User: My target is a cupin type-2 domain-containing protein from Bacillota: METFQLADKMVFSDKSLTKKIIYSDNSILVFVLNFKPGQVLPPHTHPGMVTIVQILQGTAIFTVDGKDTQLTSGQGLICQEKEMLSLQNSGDEDLSLYVTLSPGPENKIFAEEI

My starting design is an antibody Fv: VH: QVQLQQSGAELVRPGTSVKISCKASGYKFTGFAMGWVKQRPGHGLEWIGDILPIFGQTNYNEKFKGKATLTADTSSSTAYMQLSSLTSEDSAVYFCATSDGPLRYWGQGTTLTVSS VL: DIQMTQSSSSFSVSLGDRTTITCKASEDISNHLAWFQQKPGNAPRLLISGGTTLQTGVPSRFSGSGSGKDYTLSITSLQTEDVATYYCQQSRRLPFTFGGGTKLEIK

Predicted complex (target, then binder):
């Protein structure tokens, strides 16, 4: 049994968005993404995985397969494996996202990061 | 200002492998995807794939799976493309380019010649 | 995959003329379209993103239009420096794909 504090994962940088890992194994990956105003996540997919995003604080514009949607704290989205996702921090405040990918990424990717 | 500097031209034999580098400067390396594009003489542009360095996430055009392997080294702000099992069909100019959907800033290109 | 078709492989045009280059997607790409210019020996240069957004440093004689599946690059008052090959690219879905290119020549 492991516990965590979200505050420890809400770390921001002027240089780029940050990613702070909560949990990772073959079945699931959970992390927090943090964006200062104006920071973006470029378009990408997560092949073979479903992505669930929850807004912890702030406001983001998400683009999924070319369609923009604005979400704020307490809202979330579900992105299927072939849907192309990008987003930006559209507000004047810090943005933090709770992100879940299932299943987890291949072991090769995980091992290369070590 | 954004600059992408690619490694120099390669002349290689069939059946071998080559690794092309793309060193980025003038922007936050982890803030963009790095795409790779193939151009053969008399042919158009083919998107090979990209890598998003913050995730280590790669996306491949199915046509290039098994041919191309994309990696990135965030400490040196350098992306790499390895091409394996080379044939004459792999002779081309290869570009790296930053991506946020459109391919915005391009490297100068790396000419690969595969000959016996 | 989304197939991008540029129906003309080349045009011969006179200096100062207006010309258009078309690009058709096999499915709706919702303005996730870019136009590139490539001169011999050089990398492609991004001219237009989002179907209509002119990039910094690109002359205003270039413009993009269209929606859905059908997109157009227009060049008014053609200059000698505009002799190049022009490509479209969709970024709605992976894999990203390019049109076959349209070569602009001076007659």
């Amino acid at each position: 049994m492991e516990t965590f504090q979200l505050a420890d994962k809400m770390v921001f940088s002027d240089k780029s968005l940050t990613k702070k890992i909560i949990y990772s194994d073959n079945s699931i990956l959970v992390f927090v993404l943090n964006f200062k105003p104006g920071q973006v996540l470029p378009p990408h997919t997560h092949p073979g995985m479903v992505t669930i995003v929850q807004i912890l604080q702030g406001t983001a514009i998400f683009t999924v397969d070319g369609k923009d949607t604005q979400l704020t704290s307490g809202q979330g989205l579900i992105c299927q494996e072939k849907e192309m996702l990008s987003l930006q921090n559209s507000g004047d405040e810090d943005l933090s996202l709770y992100v879940t990918l299932s299943p987890g990424p291949e072991n090769k990717i995980f091992a290369e990061e070590i | 200002q954004v600059q992408l500097q690619q490694s120099g031209a390669e002349l290689v034999r069939p059946g071998t492998s080559v690794k092309i580098s793309c060193k980025a400067s003038g922007y936050k390396f982890t803030g963009f995807a790095m795409g790779w594009v193939k151009q053969r003489p008399g042919h158009g542009l083919e998107w090979i794939g990209d890598i998003l360095p913050i995730f280590g996430q790669t996306n491949y055009n199915e046509k290039f799976k098994g041919k191309a392997t994309l990696t990135a080294d965030t400490s040196s702000s350098t992306a790499y493309m390895q091409l394996s099992s080379l044939t004459s069909e792999d002779s081309a100019v290869y570009f790296c380019a930053t991506s946020d959907g459109p391919l915005r800033y391009w490297g100068q290109g790396t000419t690969l010649t595969v000959s016996s | 995959d989304i197939q991008m078709t540029q129906s003309s492989s080349s045009f011969s045009v006179s200096l100062g003329d207006r010309t258009t280059i078309t690009c058709k997607a096999s499915e709706d790409i919702s303005n996730h379209l870019a136009w590139f210019q490539q001169k011999p020996g050089n990398a492609p240069r991004l001219l237009i993103s989002g179907g209509t957004t002119l990039q910094t440093g690109v002359p205003s004689r270039f413009s993009g239009s269209g929606s859905g599946k059908d997109y157009t690059l227009s060049i008014t008052s053609l200059q000698t420096e505009d002799v190049a090959t022009y490509y479209c690219q969709q970024s709605r879905r992976l894999p990203f794909t390019f049109g076959g290119g349209t070569k602009l020549e001076i007659k």

How does it sit on the target?

Expert: Every structure and binding outcome here is a computational prediction, not a measurement. HC and LC mark the antibody's heavy and light chains, numbered sequentially rather than by an antibody scheme.

CDR-H2 supplies most of the contact. HC Phe55 nestles among target Lys19, Phe31, Leu41, His44 and His46. HC Ile54 lies against target Leu17 and Lys19, with a backbone hydrogen bond to the latter. HC Leu52 meets target Pro42 and His44, and HC Asn59 hydrogen-bonds to target Thr45. Elsewhere, HC Lys28 touches target Ser16, LC Leu94 and Phe96 rest on target Met84, and LC Arg92 hydrogen-bonds to the backbone of target Asp65.

User: Taking the best design so far as the baseline, is binding worse after HC Pro53→Ile + Ile54→Met + Gln57→Asn?

Expert: Yes, it is predicted to be worse. In the baseline, HC Pro53 has no stable contact, HC Ile54 engages target Leu17 and Lys19, and HC Gln57 grazes target Thr45 through Pro47. The design has no reliable pose, so its contacts cannot explain the loss.

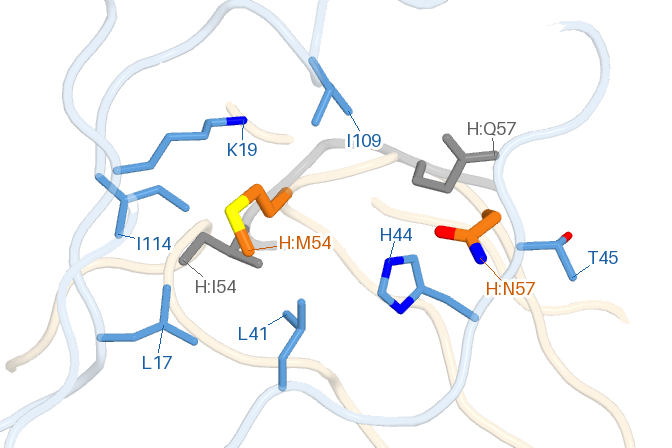
HC Ile54→Met + Gln57→Asn near target Leu17, Lys19 and Thr45, with old side chains gray, new ones orange and target residues blue. In every panel, a dashed line is a polar contact in that particular model; the discussion ignores those that don't recur across predictions.

User: Is HC Gly31→Ala + HC Pro53→Ile + LC His32→Phe a stronger binder than the baseline, or a weaker one?

Expert: A much weaker one, as modelled. HC Gly31 originally brushes target Val40 and Pro42, and LC His32 brushes target Thr63 and Gly66. The new contacts are uncertain. Both designs so far replace HC Pro53, whose rigid ring may shape the loop, but neither isolates it.

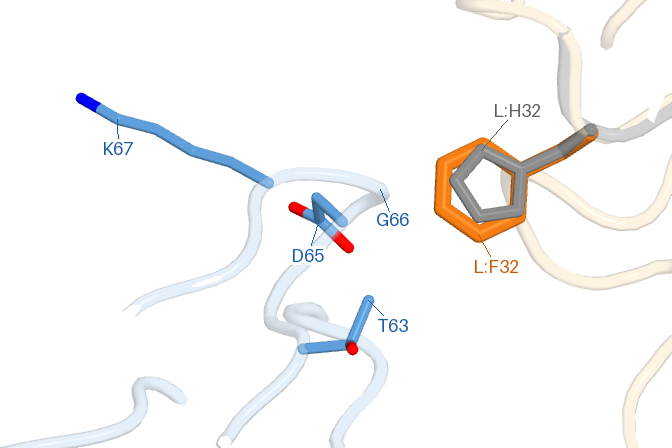
LC His32→Phe, overlaid on the baseline pose near target Thr63 and Gly66.

User: Which way does affinity move with HC Thr30→Leu + Gly56→Asp + Gln57→Asn?

Expert: Upward, in the prediction, making this the baseline. HC Leu30 reaches target Ile114, where threonine had no lasting contact. HC Asp56 packs against target Ile109, which glycine only skimmed, and hydrogen-bonds to target Asn107, including through the backbone. The shorter amide of HC Asn57 trades glancing contacts for a hydrogen bond to the backbone of target Thr45. Both nonpolar packing and polar pairing plausibly help, though their shares are unknown.

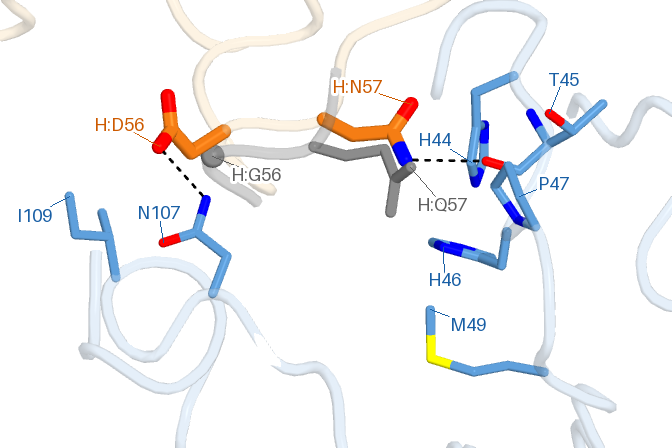
HC Gly56→Asp + Gln57→Asn near target Thr45, Asn107 and Ile109.

User: Does HC Asn57→Ser + Asp100→Ile + Gly101→Tyr make it a worse binder?

Expert: Yes, predicted binding is far worse. The design replaces the asparagine bonded to target Thr45 and adds bulk where CDR-H3 only grazes target Pro42 and Pro43. Either could matter, but no dependable pose emerges.

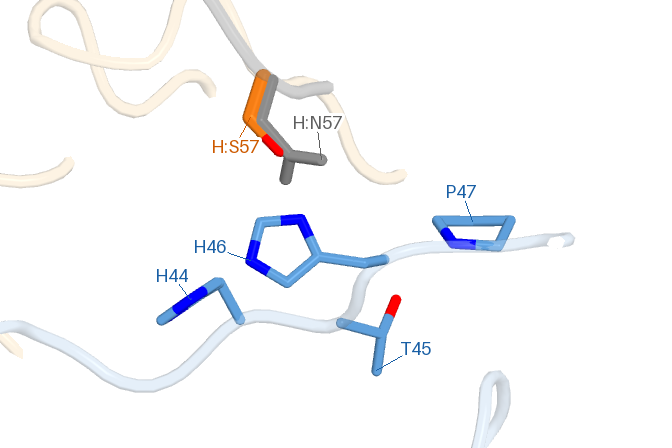
HC Asn57→Ser, overlaid on the baseline pose near target His44 and Thr45.

User: Which describes HC Leu30→Asn + Gly31→Met better, stronger or weaker?

Expert: Far weaker, by the computation. A polar amide replaces the leucine on target Ile114, and a long side chain replaces a glycine close to target Leu17, Val40 and Pro42. The new placement is unclear, so lost packing and crowding remain guesses.

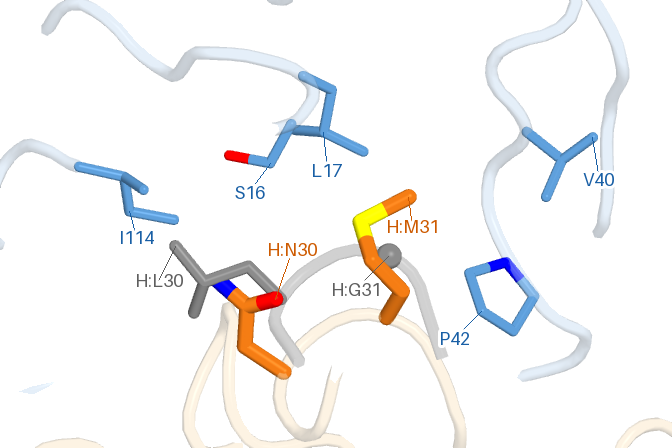
HC Leu30→Asn + Gly31→Met near target Leu17, Val40 and Ile114.

User: Where does affinity go with HC Phe55→Tyr?

Expert: Sharply downward in the model. The baseline's phenylalanine sits among target Phe31, Leu33, Leu41 and Phe110, along with Lys19, His44 and His46. Tyrosine adds only a hydroxyl, yet leaves no credible pose. This largely nonpolar pocket probably lacks the room or a partner for that group.

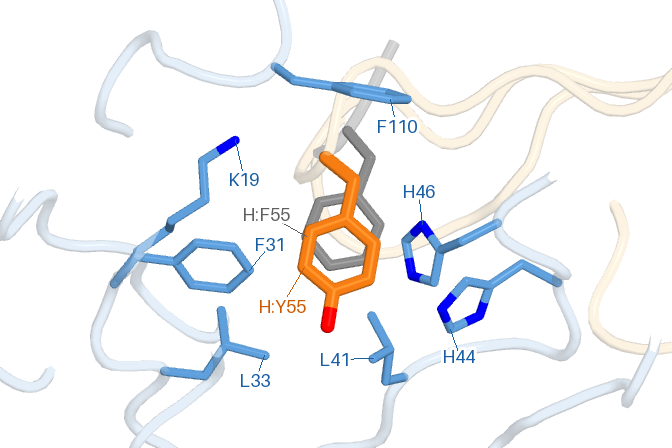
HC Phe55→Tyr among target Phe31, Leu33, Leu41 and Phe110.

User: Is binding worse with HC Lys28→Asn + HC Asp100→Tyr + LC Arg92→His?

Expert: Yes, it is expected to be much worse. In the baseline, HC Lys28 leans on target Lys15 and Ser16, HC Asp100 skims target Pro42 and Pro43, and LC Arg92 bonds to the backbone of target Asp65. Asparagine and histidine may lack the reach, but the new contacts are unresolved.

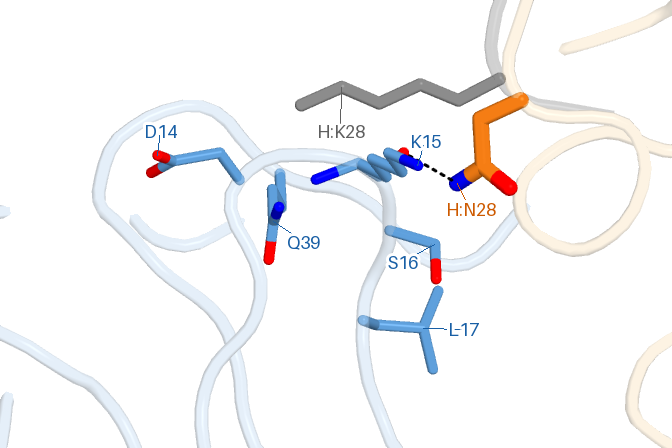
HC Lys28→Asn near target Lys15 and Ser16.

User: Is HC Leu52→Phe + LC Arg92→Trp stronger or weaker than the baseline?

Expert: Much weaker, the prediction says. Bulky rings replace the leucine against target Pro42 and His44 and the arginine against target Asp65 and Gly66. They may fit poorly, though without a trustworthy pose neither can be singled out.

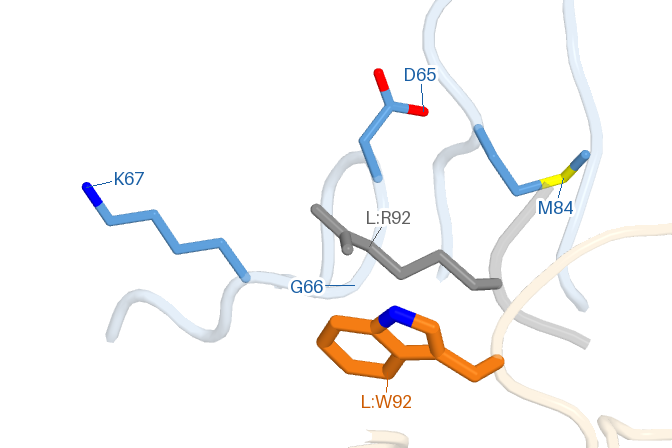
LC Arg92→Trp near target Asp65 and Gly66.

User: In which direction does HC Ile54→Arg + HC Asp100→Arg + LC Ser91→Ile move affinity?

Expert: Steeply downward, as computed. HC Ile54 lies against target Leu17 and Ile114, nonpolar neighbours unlikely to welcome a charge. HC Asp100 and LC Ser91 make only faint contact, the latter with target Met84. With no settled pose, any of these mutations could contribute.

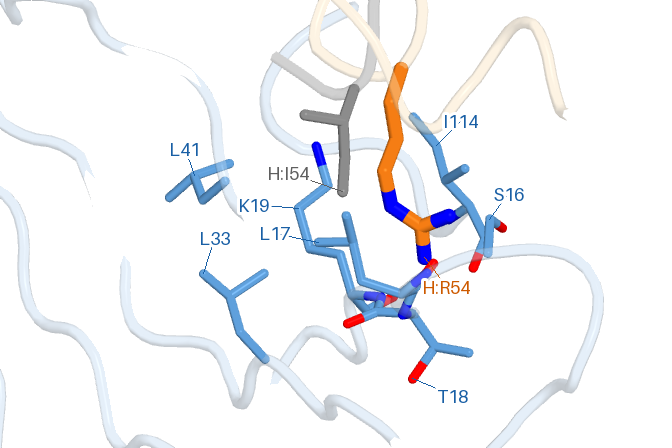
HC Ile54→Arg, overlaid on the baseline pose near target Leu17, Lys19 and Ile114.

User: Does it bind worse after HC Gly31→Ile + HC Phe55→Tyr + LC His32→Tyr?

Expert: Yes, far worse in the prediction. HC Tyr55 is already damaging alone and may be explanation enough. The design also enlarges HC Gly31 and replaces LC His32, which in this baseline hydrogen-bonds to the backbone of target Gly66. Its own contacts cannot be assigned.

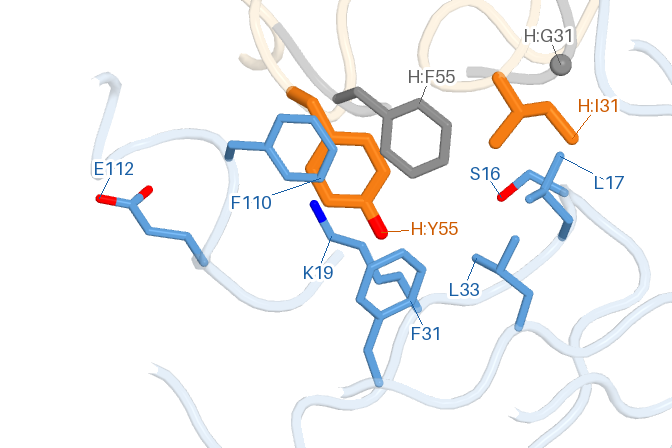
HC Gly31→Ile + Phe55→Tyr, overlaid on the baseline pose near target Leu17, Phe31 and Phe110.

User: Would you call HC Leu30→Thr + Phe32→Asp + Pro53→Ile stronger or weaker?

Expert: Weaker, as modelled. It gives up the leucine on target Ile114, puts a charge where HC Phe32 brushes target Pro42, and again removes HC Pro53. The pose is too uncertain to identify a cause.

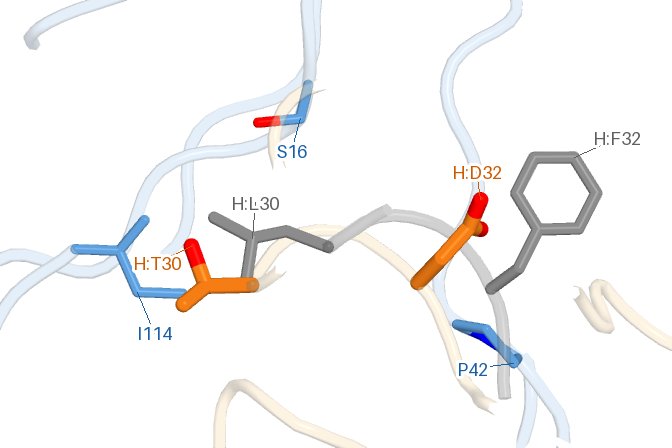
HC Leu30→Thr + Phe32→Asp near target Ser16, Pro42 and Ile114.

User: How does affinity move with HC Ile54→Leu?

Expert: Predicted affinity falls. Leucine still meets target Leu17 and Ile114, but the backbone hydrogen bond to target Lys19 disappears, as does the one between HC Asp56 and target Asn107. Moving the side chain's branch point may nudge the loop without adding packing to compensate.

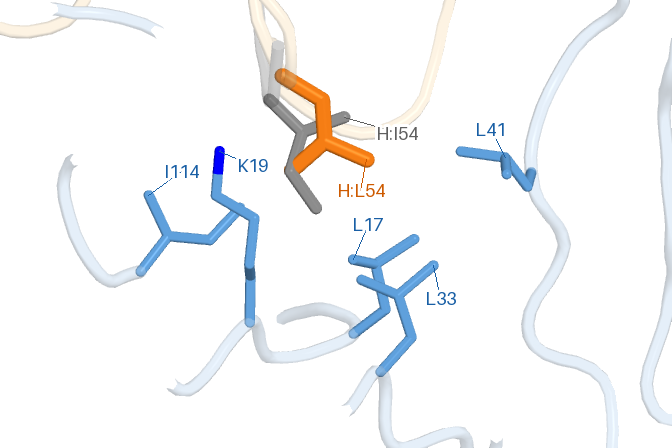
HC Ile54→Leu near target Leu17, Lys19 and Ile114.

User: Is HC Gly101→Leu + LC Ser91→Arg + LC Phe96→Arg worse than the baseline?

Expert: Yes, computed binding is much worse. Arginines replace LC Phe96, which rests on target Met84, and LC Ser91, which grazes it, while HC Gly101 gains bulk near target Pro43. Clustered charge may suit that nonpolar patch badly, but no reliable structure confirms this.

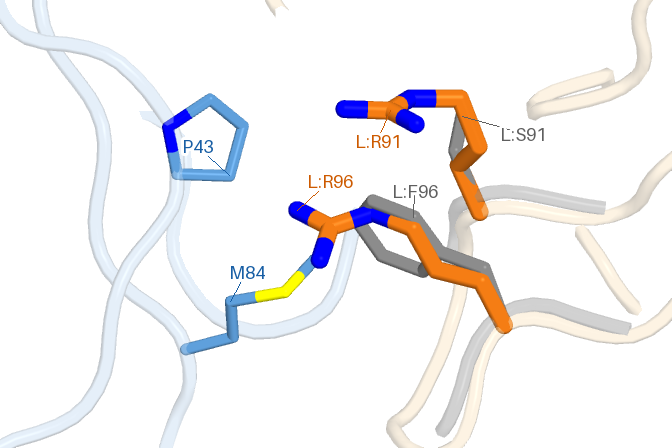
LC Ser91→Arg + Phe96→Arg, overlaid on the baseline pose near target Pro43 and Met84.

User: Does HC Gly101→Arg give a stronger binder or a weaker one?

Expert: A far weaker one is predicted. Glycine hardly touches target Pro43, and the arginine design cannot be placed with confidence. Tyrosine and leucine here also appear in losing designs, suggesting that the loop needs glycine's small size or backbone freedom.

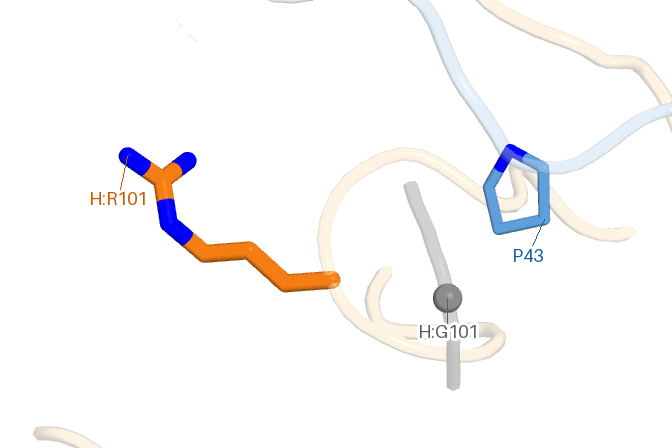
HC Gly101→Arg, overlaid on the baseline pose beside target Pro43.

User: Which way does affinity go with HC Ile54→Met + LC Phe96→Tyr?

Expert: Strongly upward in the model, and this becomes the baseline. HC Met54 keeps target Leu17 and Ile114 and adds Leu41, although the backbone bond to target Lys19 is lost. LC Tyr96 leaves target Met84 and only brushes Pro43.

The pose also shifts. HC Leu30 gains target Ile109, HC Phe32 gains target Ser16, and HC Asn57 gains target His44, while HC Lys28 loses target Lys15 and HC Phe55 loses target Lys19 and Leu33. Flexible, unbranched methionine may let the loop settle differently, but neither mutation is tested alone, and HC Met54 also occurs in the first, weaker design.

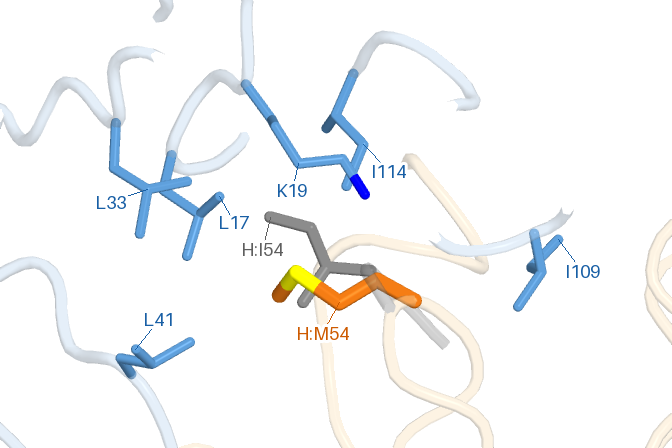
HC Ile54→Met near target Leu17, Leu41 and Ile114.

User: Is it a worse binder after HC Gly31→Ala?

Expert: No, it is predicted to bind better, and the mutation stays. Glycine only skims target Leu17 and Ile114, whereas alanine packs against Leu17, and HC Met54 gains contact with target Lys19. A methyl group seems to fill a small gap. The earlier loss with this alanine may reflect its companion mutations or the different baseline.

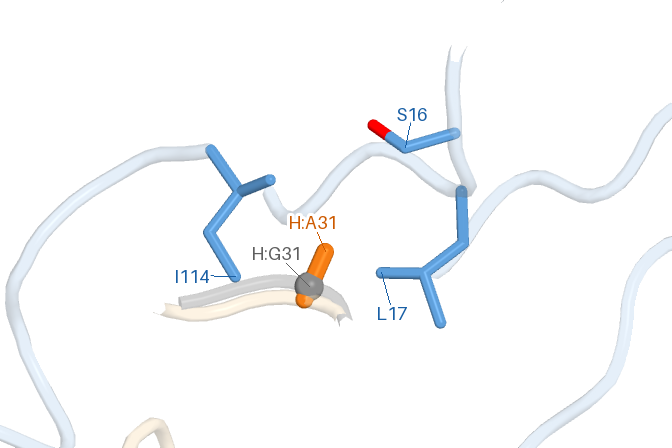
HC Gly31→Ala near target Ser16, Leu17 and Ile114.

User: Which design is best overall?

Expert: The one carrying HC Thr30→Leu + Gly31→Ala + Ile54→Met + Gly56→Asp + Gln57→Asn, together with LC Phe96→Tyr: VH: QVQLQQSGAELVRPGTSVKISCKASGYKFLAFAMGWVKQRPGHGLEWIGDILPMFDNTNYNEKFKGKATLTADTSSSTAYMQLSSLTSEDSAVYFCATSDGPLRYWGQGTTLTVSS VL: DIQMTQSSSSFSVSLGDRTTITCKASEDISNHLAWFQQKPGNAPRLLISGGTTLQTGVPSRFSGSGSGKDYTLSITSLQTEDVATYYCQQSRRLPYTFGGGTKLEIK

It is predicted to bind far better than the start, with a confidently modelled interface.

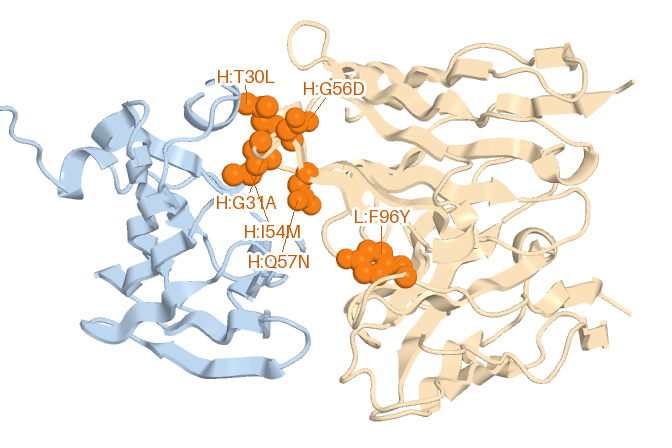
The whole final complex, with the target pale blue, the binder pale orange and side chains that differ from the start as orange spheres.

User: What does this target want from a binder?

Expert: The predictions favor a nonpolar core built on CDR-H2: HC Phe55 among target Phe31, Leu41, His44, His46 and Phe110, HC Leu52 on target Pro42 and His44, and HC Met54, introduced with LC Tyr96, on target Leu17, Leu41 and Ile114. Nonpolar HC Leu30 covers target Ile109 and Ile114, and small HC Ala31 fits against target Leu17.

Around that core they favor polar partners. HC Asp56, Asn57 and Asn59 hydrogen-bond to target Asn107, Thr45 and the Pro43 backbone respectively, and LC Arg92 forms a salt bridge with target Asp68.

They most clearly disfavor HC Phe55→Tyr, Ile54→Leu and Gly101→Arg, each tested alone. Replacing HC Pro53, HC Asp100 or LC Arg92, or putting large side chains at HC positions 31 and 52, also looks risky, though that evidence comes only from combined mutations.